# Side-chain substitutions in a minibinder against a Lonsdalea phage tail assembly protein

The target is a phage tail assembly protein from Lonsdalea.

Target sequence: MSDSEKYLLQFPYTTPAGERLTELTLRRLKAKDLKAVMKLTDNASDWDSLLLARASNMVPEDLDEMDLADFMELSKRFQKLSGVAKSEGTDGSTGAAGEVVSVSAE

Starting minibinder sequence: SPEAARRALRRVQRLRFEIEEAIGDSYASRGGRGPLTEEDLERVRARIRLFMDEPLSEEEKRRMLRRFRERYGEEDVRAFRRVLEGL

Predicted structure:
């Protein structure tokens, strides 16, 4: 299984530090990466950004300037690559009693 | 020069994030926040020095600490400051 994945930005941009960003490489994270981020801050709104920064070897400031469409796609791919699944609605439910609530940690 | 200013910004942002990563890794290793031992601090400093061509200036340290204070509580900022004191 791949340890990393290359992602070409749909909307390349120039970072605040003046670097042109056209692509990223995402690496698989380990449980210790999640523990480190969660121990560093209790603010869950920071967790996705810090985890994605770890996975892409990017500073959070650079990610803040990314087009939202790319950020969302990167987050999806990061979650798939790292095995961190969002809460998902299941098509296997046949009635109201099985409804699953989607949860976003972003 | 504009190029020099961009390089300085990139350096501060990268090193700040590396310090955050290293401190987070230390907390994860020990199972919680709290005062890092001097051994922990020197391990963090050694890791950060791998990304440094020269020592951090006092201005750079102040910029990093200002950013840390915006995001973290006083105990964590103390850990960041102690790391910076050796860099």
């Amino acid at each position: 299984m791949s340890d990393s994945e290359k992602y070409l930005l749909q909307f390349p941009y120039t970072t605040p530090a003046g670097e042109r960003l056209t692509e990223l490489t995402l690496r698989r994270l380990k449980a210790k990466d999640l523990k480190a981020v969660m121990k560093l801050t209790d603010n869950a709104s920071d967790w996705d950004s810090l985890l994605l920064a770890r996975a892409s070897n990017m500073v959070p400031e650079d990610l803040d300037e990314m087009d939202l469409a790319d950020f969302m796609e990167l987050s999806k791919r990061f979650q798939k690559l790292s095995g961190v699944a969002k809460s998902e609605g299941t098509d296997g439910s046949t009635g109201a009693a099985g409804e699953v609530v989607s949860v976003s940690a972003e | 020069s504009p190029e020099a200013a961009r390089r300085a910004l990139r350096r501060v942002q990268r090193l700040r994030f590396e310090i955050e990563e290293a401190i987070g890794d230390s907390y994860a290793s020990r199972g919680g926040r709290g005062p890092l031992t001097e051994e922990d601090l020197e391990r963090v400093r050694a890791r950060i020095r791998l990304f440094m061509d020269e020592p951090l200036s006092e201005e750079e340290k102040r910029r990093m600490l200002r950013r840390f204070r915006e995001r973290y509580g006083e105990e964590d900022v103390r850990a960041f400051r102690r790391v910076l004191e050796g860099l």

All structures and substitution effects described here come from computation, and none has been measured by experiment.

## Binder helix 1 along the target surface

The first step is Q13R. Binder Gln13, in helix 1, rests against target Val59 and Glu61. The substitution is predicted to be harmless but no improvement, so the starting design remains the parent sequence, the best variant so far and the basis for the next step. Arg13 keeps the contact with Glu61 and gives up Val59. Despite the opposite charges, no salt bridge is modelled, which may explain why nothing is gained.

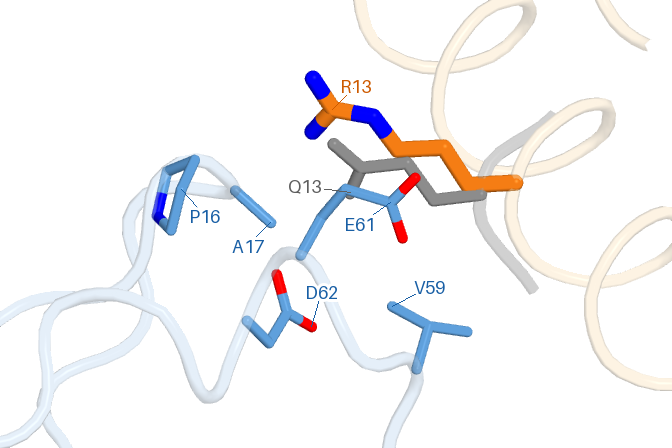
Q13R near target Pro16, Ala17, Val59, Glu61 and Asp62, with the old side chain in gray, the new one in orange and target residues in blue. Only one of the repeated predictions is pictured each time, with dashes for its possible hydrogen bonds; the text counts only contacts that most of the models share.

Further along the helix, Y27I replaces a tyrosine that lies against target Lys39 and Leu40. Computed binding goes down sharply, and the tyrosine stays. The variant has no reliable bound structure, but a short, β-branched isoleucine probably cannot cover the surface that the aromatic ring reaches.

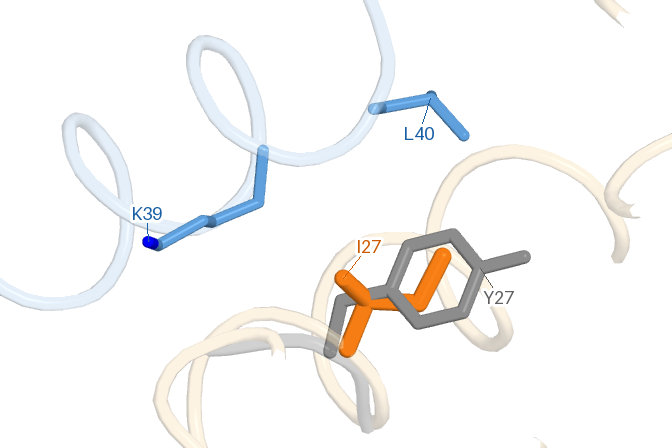
Y27I, superimposed on the parent's pose, with target Lys39 and Leu40.

Binder Asp25 forms a salt bridge with target Arg54, and D25E keeps its charge while adding a methylene group. The result is a large predicted loss, and the substitution is dropped. The complex can no longer be modelled with confidence. Charge alone seems insufficient here, perhaps because the pairing depends on the shorter reach of aspartate.

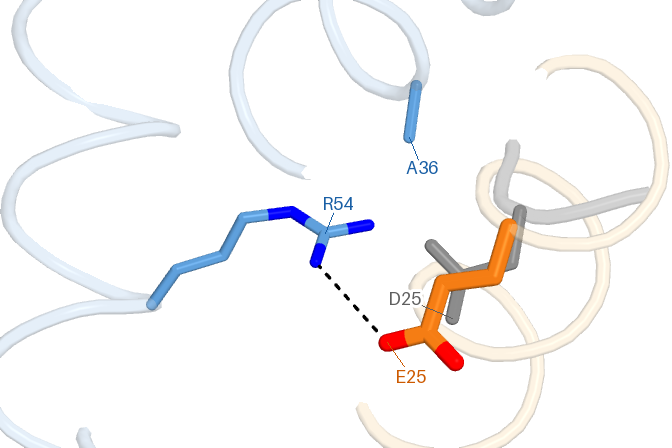
D25E beside target Ala36 and Arg54.

R10F puts an aromatic ring in place of a helix 1 arginine that pairs with target Glu19. This variant is expected to be a weaker binder and is set aside. Its placement on the target is uncertain. Phenylalanine cannot form a salt bridge and may be poorly suited to this polar neighborhood.

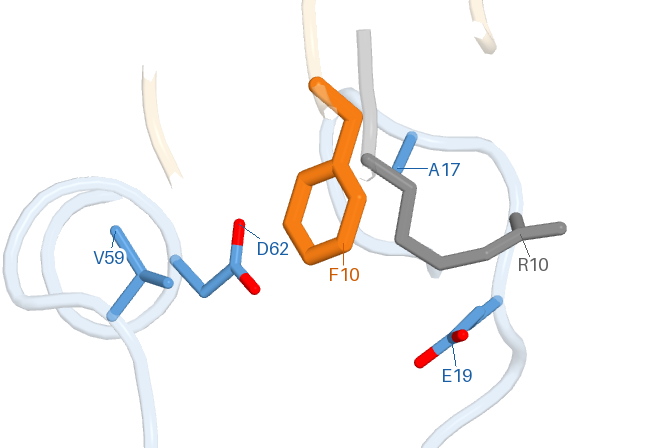
R10F among target Ala17, Glu19, Val59 and Asp62.

Binder Glu18 only grazes target Asn57. With E18H, computed binding is essentially unchanged, and the parent sequence is kept. His18 finds no consistent partner, and binder Arg14 loses a hydrogen bond to Asn57. This suggests that neither that bond nor the glutamate contributes much.

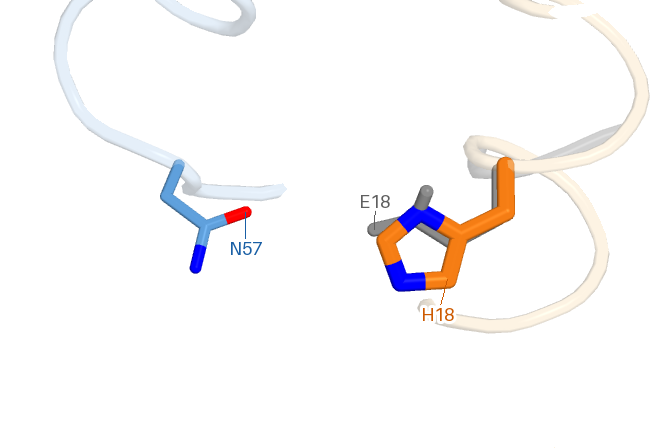
E18H next to target Asn57.

## Around target Lys39, Leu40 and Asp46

F80R alters binder helix 4, where Phe80 makes marginal contact with target Leu40. The substitution is predicted to be very harmful and is not retained. No dependable binding mode emerges. So light a contact hardly explains the effect; the ring may instead help hold the binder's helices together, a job for which charged arginine is ill suited.

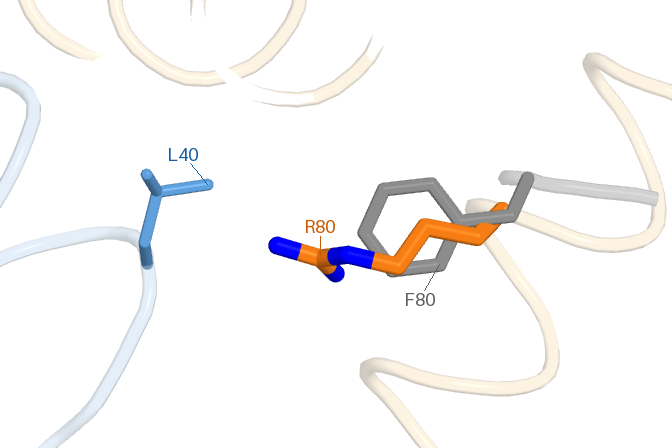
F80R and target Leu40.

In helix 1, the methyl group of binder Ala28 sits against target Lys35 and Ala36. Removing it with A28G is predicted to weaken binding greatly, so alanine is kept. The model cannot settle on a bound arrangement. Glycine both removes a packing surface and makes a helix more costly to form, and either effect could be responsible.

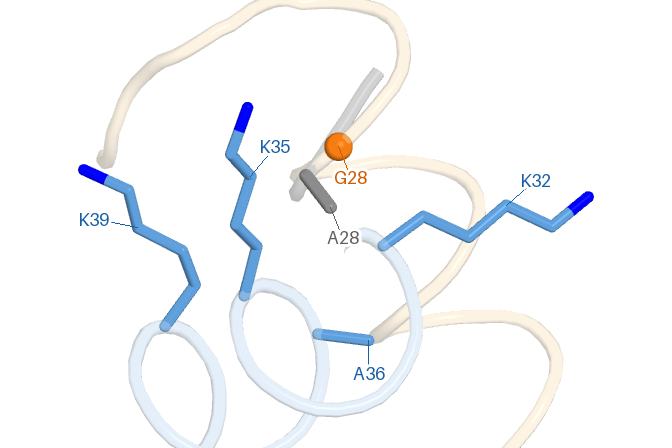
A28G, overlaid on the parent's pose, with target Lys32, Lys35, Ala36 and Lys39.

The next step, R71E, reverses a charge in binder helix 3, where Arg71 lies at the edge of contact with target Asp46 and Leu50. Computed binding falls steeply, and the arginine remains. The new contacts cannot be trusted, but repulsion between the glutamate and Asp46 is a plausible cause, since charges interact even without close packing.

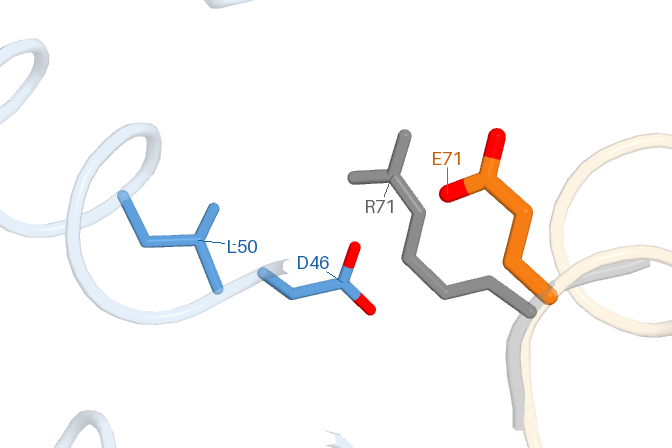
R71E, placed on the parent's pose, with target Asp46 and Leu50.

D76K reverses a charge in binder helix 4, where Asp76 just brushes target Leu40. The result is a large predicted gain, and this variant becomes the parent sequence. Lys76 packs against Leu40 and hydrogen-bonds to the backbone of target Lys39. Lysine probably suits the site because its hydrocarbon stem can cover a nonpolar surface while its amino group reaches a carbonyl oxygen. Elsewhere, binder Phe17 gains contact with target Arg54, while the salt bridges from binder Arg10 to target Glu19 and from binder Arg33 to target Asp42 disappear. Those pairs appear dispensable in this setting, so the R10F result may reflect more than a broken salt bridge.

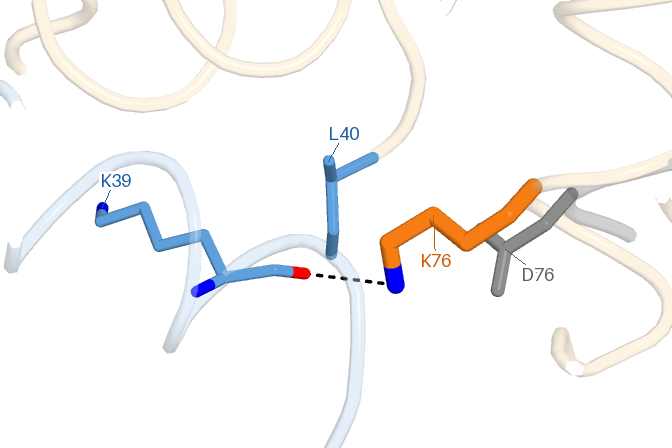
D76K beside target Lys39 and Leu40.

## The middle of binder helix 1

In the parent sequence, now carrying Lys76, binder Arg16 forms a salt bridge with target Glu61. The R16Y variant is expected to be a much weaker binder and is discarded. It yields no convincing complex. The likely reason is that neutral tyrosine cannot replace the positive charge facing Glu61.

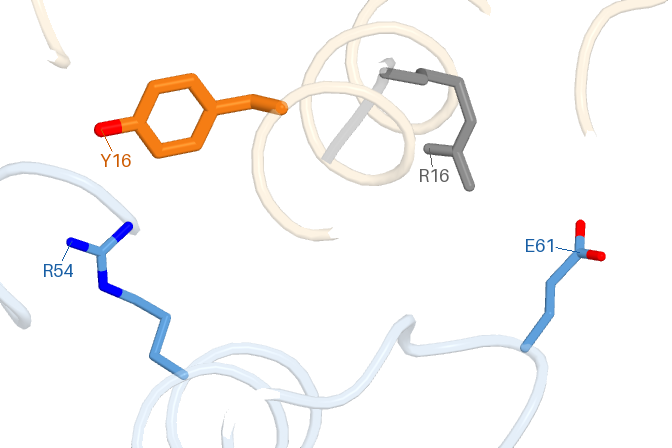
R16Y with target Arg54 and Glu61.

I23R exchanges a hydrophobic binder residue, in slight contact with target Leu40, for a long, charged one. Computed binding drops a long way, so Ile23 is retained. The bound geometry is unresolved, and the original contact says little about why. As with Phe80, the binder may need a nonpolar side chain here for its own packing.

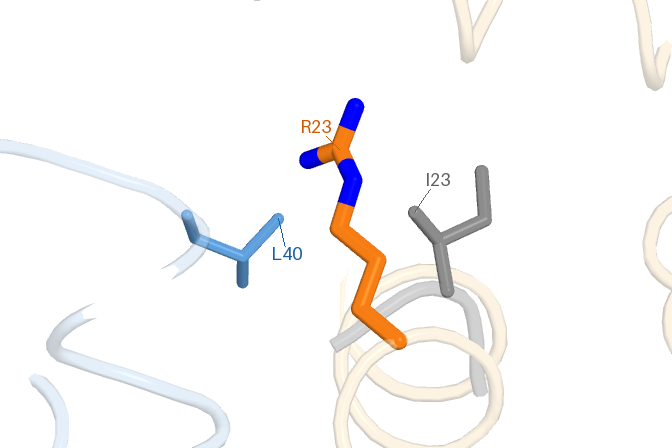
I23R, superimposed on the parent's pose, with target Leu40.

Binder Gly24 lies just within reach of target Ala36, Leu40 and Arg54, and G24M gives it a flexible side chain. The substitution is predicted to weaken binding and is not carried forward. Met24 does pack against target Ala36, Val37 and Leu40. In addition, binder Arg71 pairs with target Asp46, binder Phe80 settles onto Leu40, and binder Asp25 no longer sits close to the like charge of target Asp33. However, target Arg54 loses both its contact with binder Phe17 and its hydrogen bond to the backbone of binder Glu21. The added bulk may hold helix 1 away from Arg54, costing more than the new contacts return.

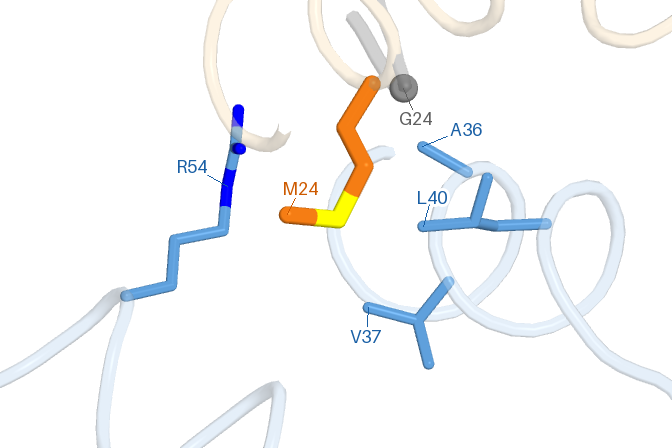
G24M among target Ala36, Val37, Leu40 and Arg54.

E21Q turns an acid into an amide of similar size. Binder Glu21 packs against target Arg54 as well as hydrogen-bonding to it through the backbone. This substitution is predicted to be helpful and joins D76K in the parent sequence. Gln21 makes the same contacts, and binder Phe17 loses its packing against Arg54, so the contacts do not explain the gain. One possibility is that removing a charge eases repulsion within this acidic stretch of the binder helix.

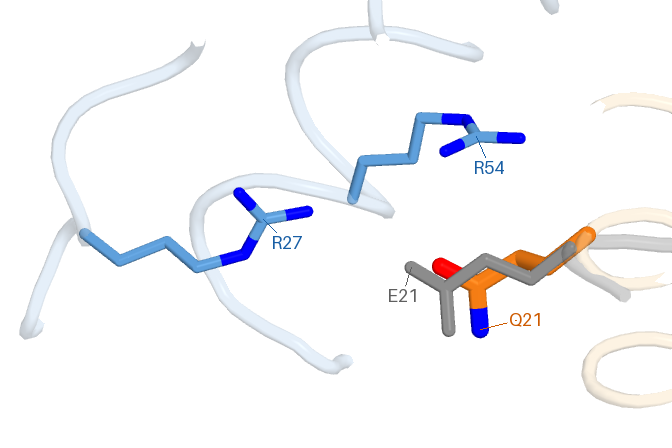
E21Q with target Arg27 and Arg54.

## The aromatic contacts of binder helices 1 and 3

Binder Phe17 lies across target Ala53, Asn57, Met58, Val59 and Pro60, and F17W enlarges its ring system. A large predicted loss follows, and the parent sequence keeps phenylalanine. The variant cannot be placed reliably on the target, which suggests that the site fits a phenyl ring and has little room for an indole.

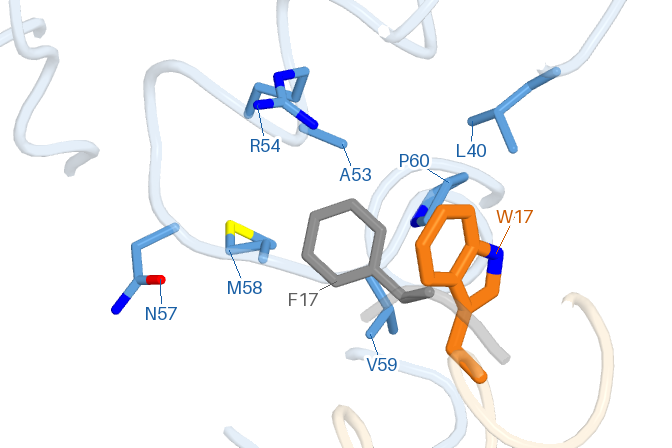
F17W with target Leu40, Ala53, Arg54, Asn57, Met58, Val59 and Pro60.

In helix 3, Y72W enlarges a binder residue that rests on target Leu40 and Thr41. It is predicted to weaken binding substantially, so the tyrosine stays. Trp72 contacts the same target residues, while binder Gln13, far along the interface, loses its contact with target Glu61. The larger ring may shift the whole binder, although these small contact changes do not account for the size of the effect.

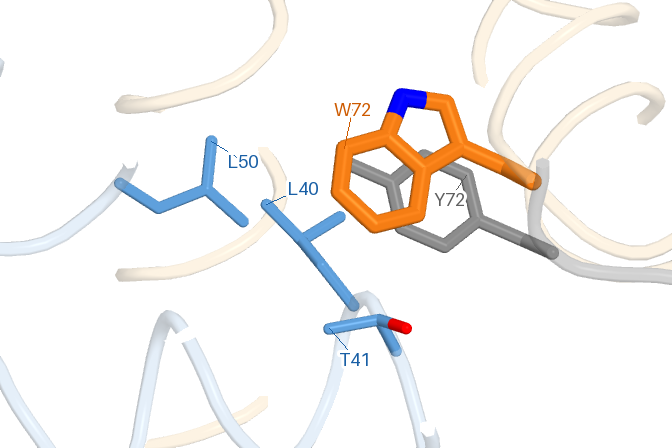
Y72W near target Leu40, Thr41 and Leu50.

## The surface between target Leu40 and Arg54

G24V places a branched side chain at binder Gly24, which lightly touches target Ala36, Leu40 and Arg54. Computed binding goes down markedly, and glycine is kept. Val24 makes only glancing contact with those residues and with target Val37. Binder Gln21 now hydrogen-bonds to Arg54 through its side chain instead of its backbone, and binder Ala28 comes away from target Lys35. Both methionine and valine thus disrupt the same backbone hydrogen bond, suggesting that glycine permits a close approach that bulkier residues obstruct.

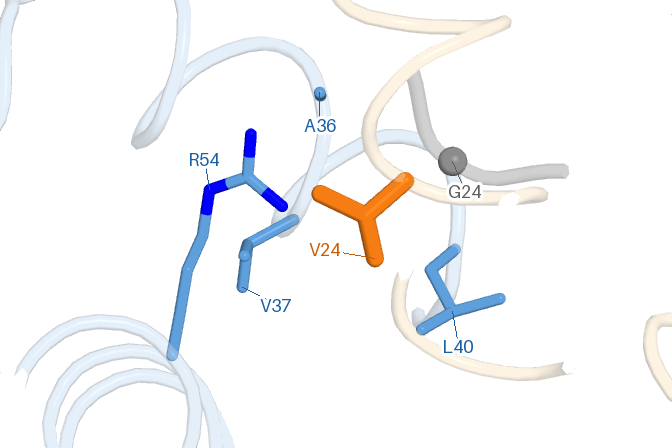
G24V among target Ala36, Val37, Leu40 and Arg54.

One helical turn away, binder Glu20 has only faint contact with target Leu40 and Leu50. Reversing its charge with E20K is predicted to be strongly harmful, and the parent sequence stands. No trustworthy bound structure results, and the original contacts offer no clear explanation. The glutamate may balance nearby positive charges, such as binder Arg16 or target Arg54, that a lysine would repel.

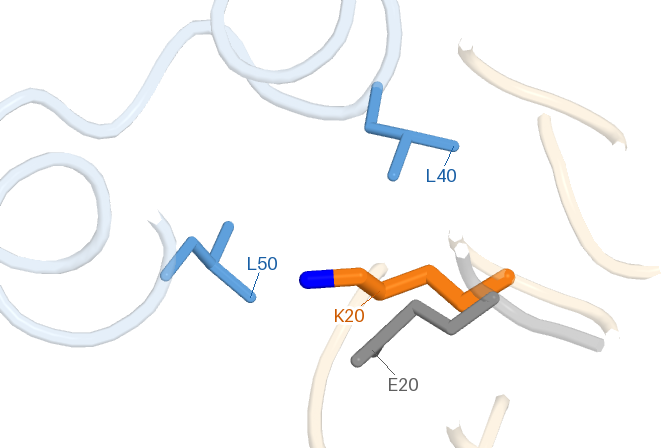
E20K, overlaid on the parent's pose, with target Leu40 and Leu50.

## The interface as a whole

The best variant in the series is E21Q/D76K. Its interface is modelled with confidence, and it is expected to be a much stronger binder than the starting design.

Final sequence: SPEAARRALRRVQRLRFEIEQAIGDSYASRGGRGPLTEEDLERVRARIRLFMDEPLSEEEKRRMLRRFRERYGEEKVRAFRRVLEGL

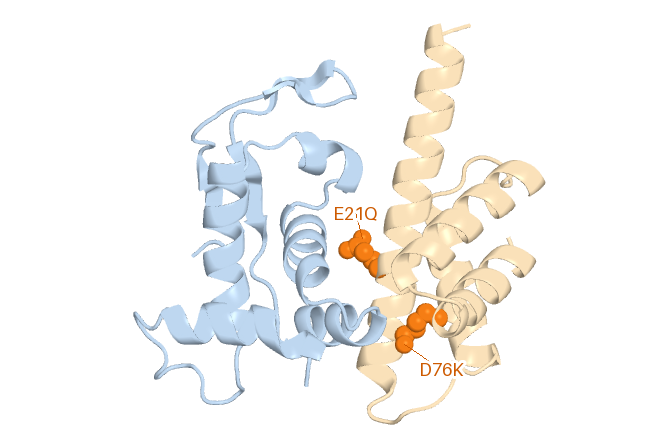
The final complex, with the target in pale blue, the binder in pale orange and the E21Q/D76K side chains as orange spheres.

The predictions favor a binder that lays helix 1 closely along the target. Binder position 17 calls for a phenylalanine-sized ring against target Ala53 and Asn57 to Pro60, and position 16 for a positive charge opposite target Glu61. Around target Arg54, the preferred binder residues are a neutral glutamine at 21, glycine at 24 and a short aspartate at 25. Binder Ala28 supplies a small packing surface for target Lys35 and Ala36.

Around target Lys39, Leu40 and Thr41, the predictions favor tyrosines at binder positions 27 and 72 and a lysine at 76 that can both pack and donate a hydrogen bond. They also favor arginine at binder position 71, which pairs with target Asp46 in the final model.

Binder positions 13 and 18 tolerate the substitutions tried. The predictions argue against extra bulk at binder positions 17, 24, 25 and 72, smaller side chains at 27 and 28, aromatic replacements for the arginines at 10 and 16, and a negative charge at 71 or 76. They also disfavor positive charges in place of binder Glu20, Ile23 and Phe80, which appear to matter even though they scarcely touch the target.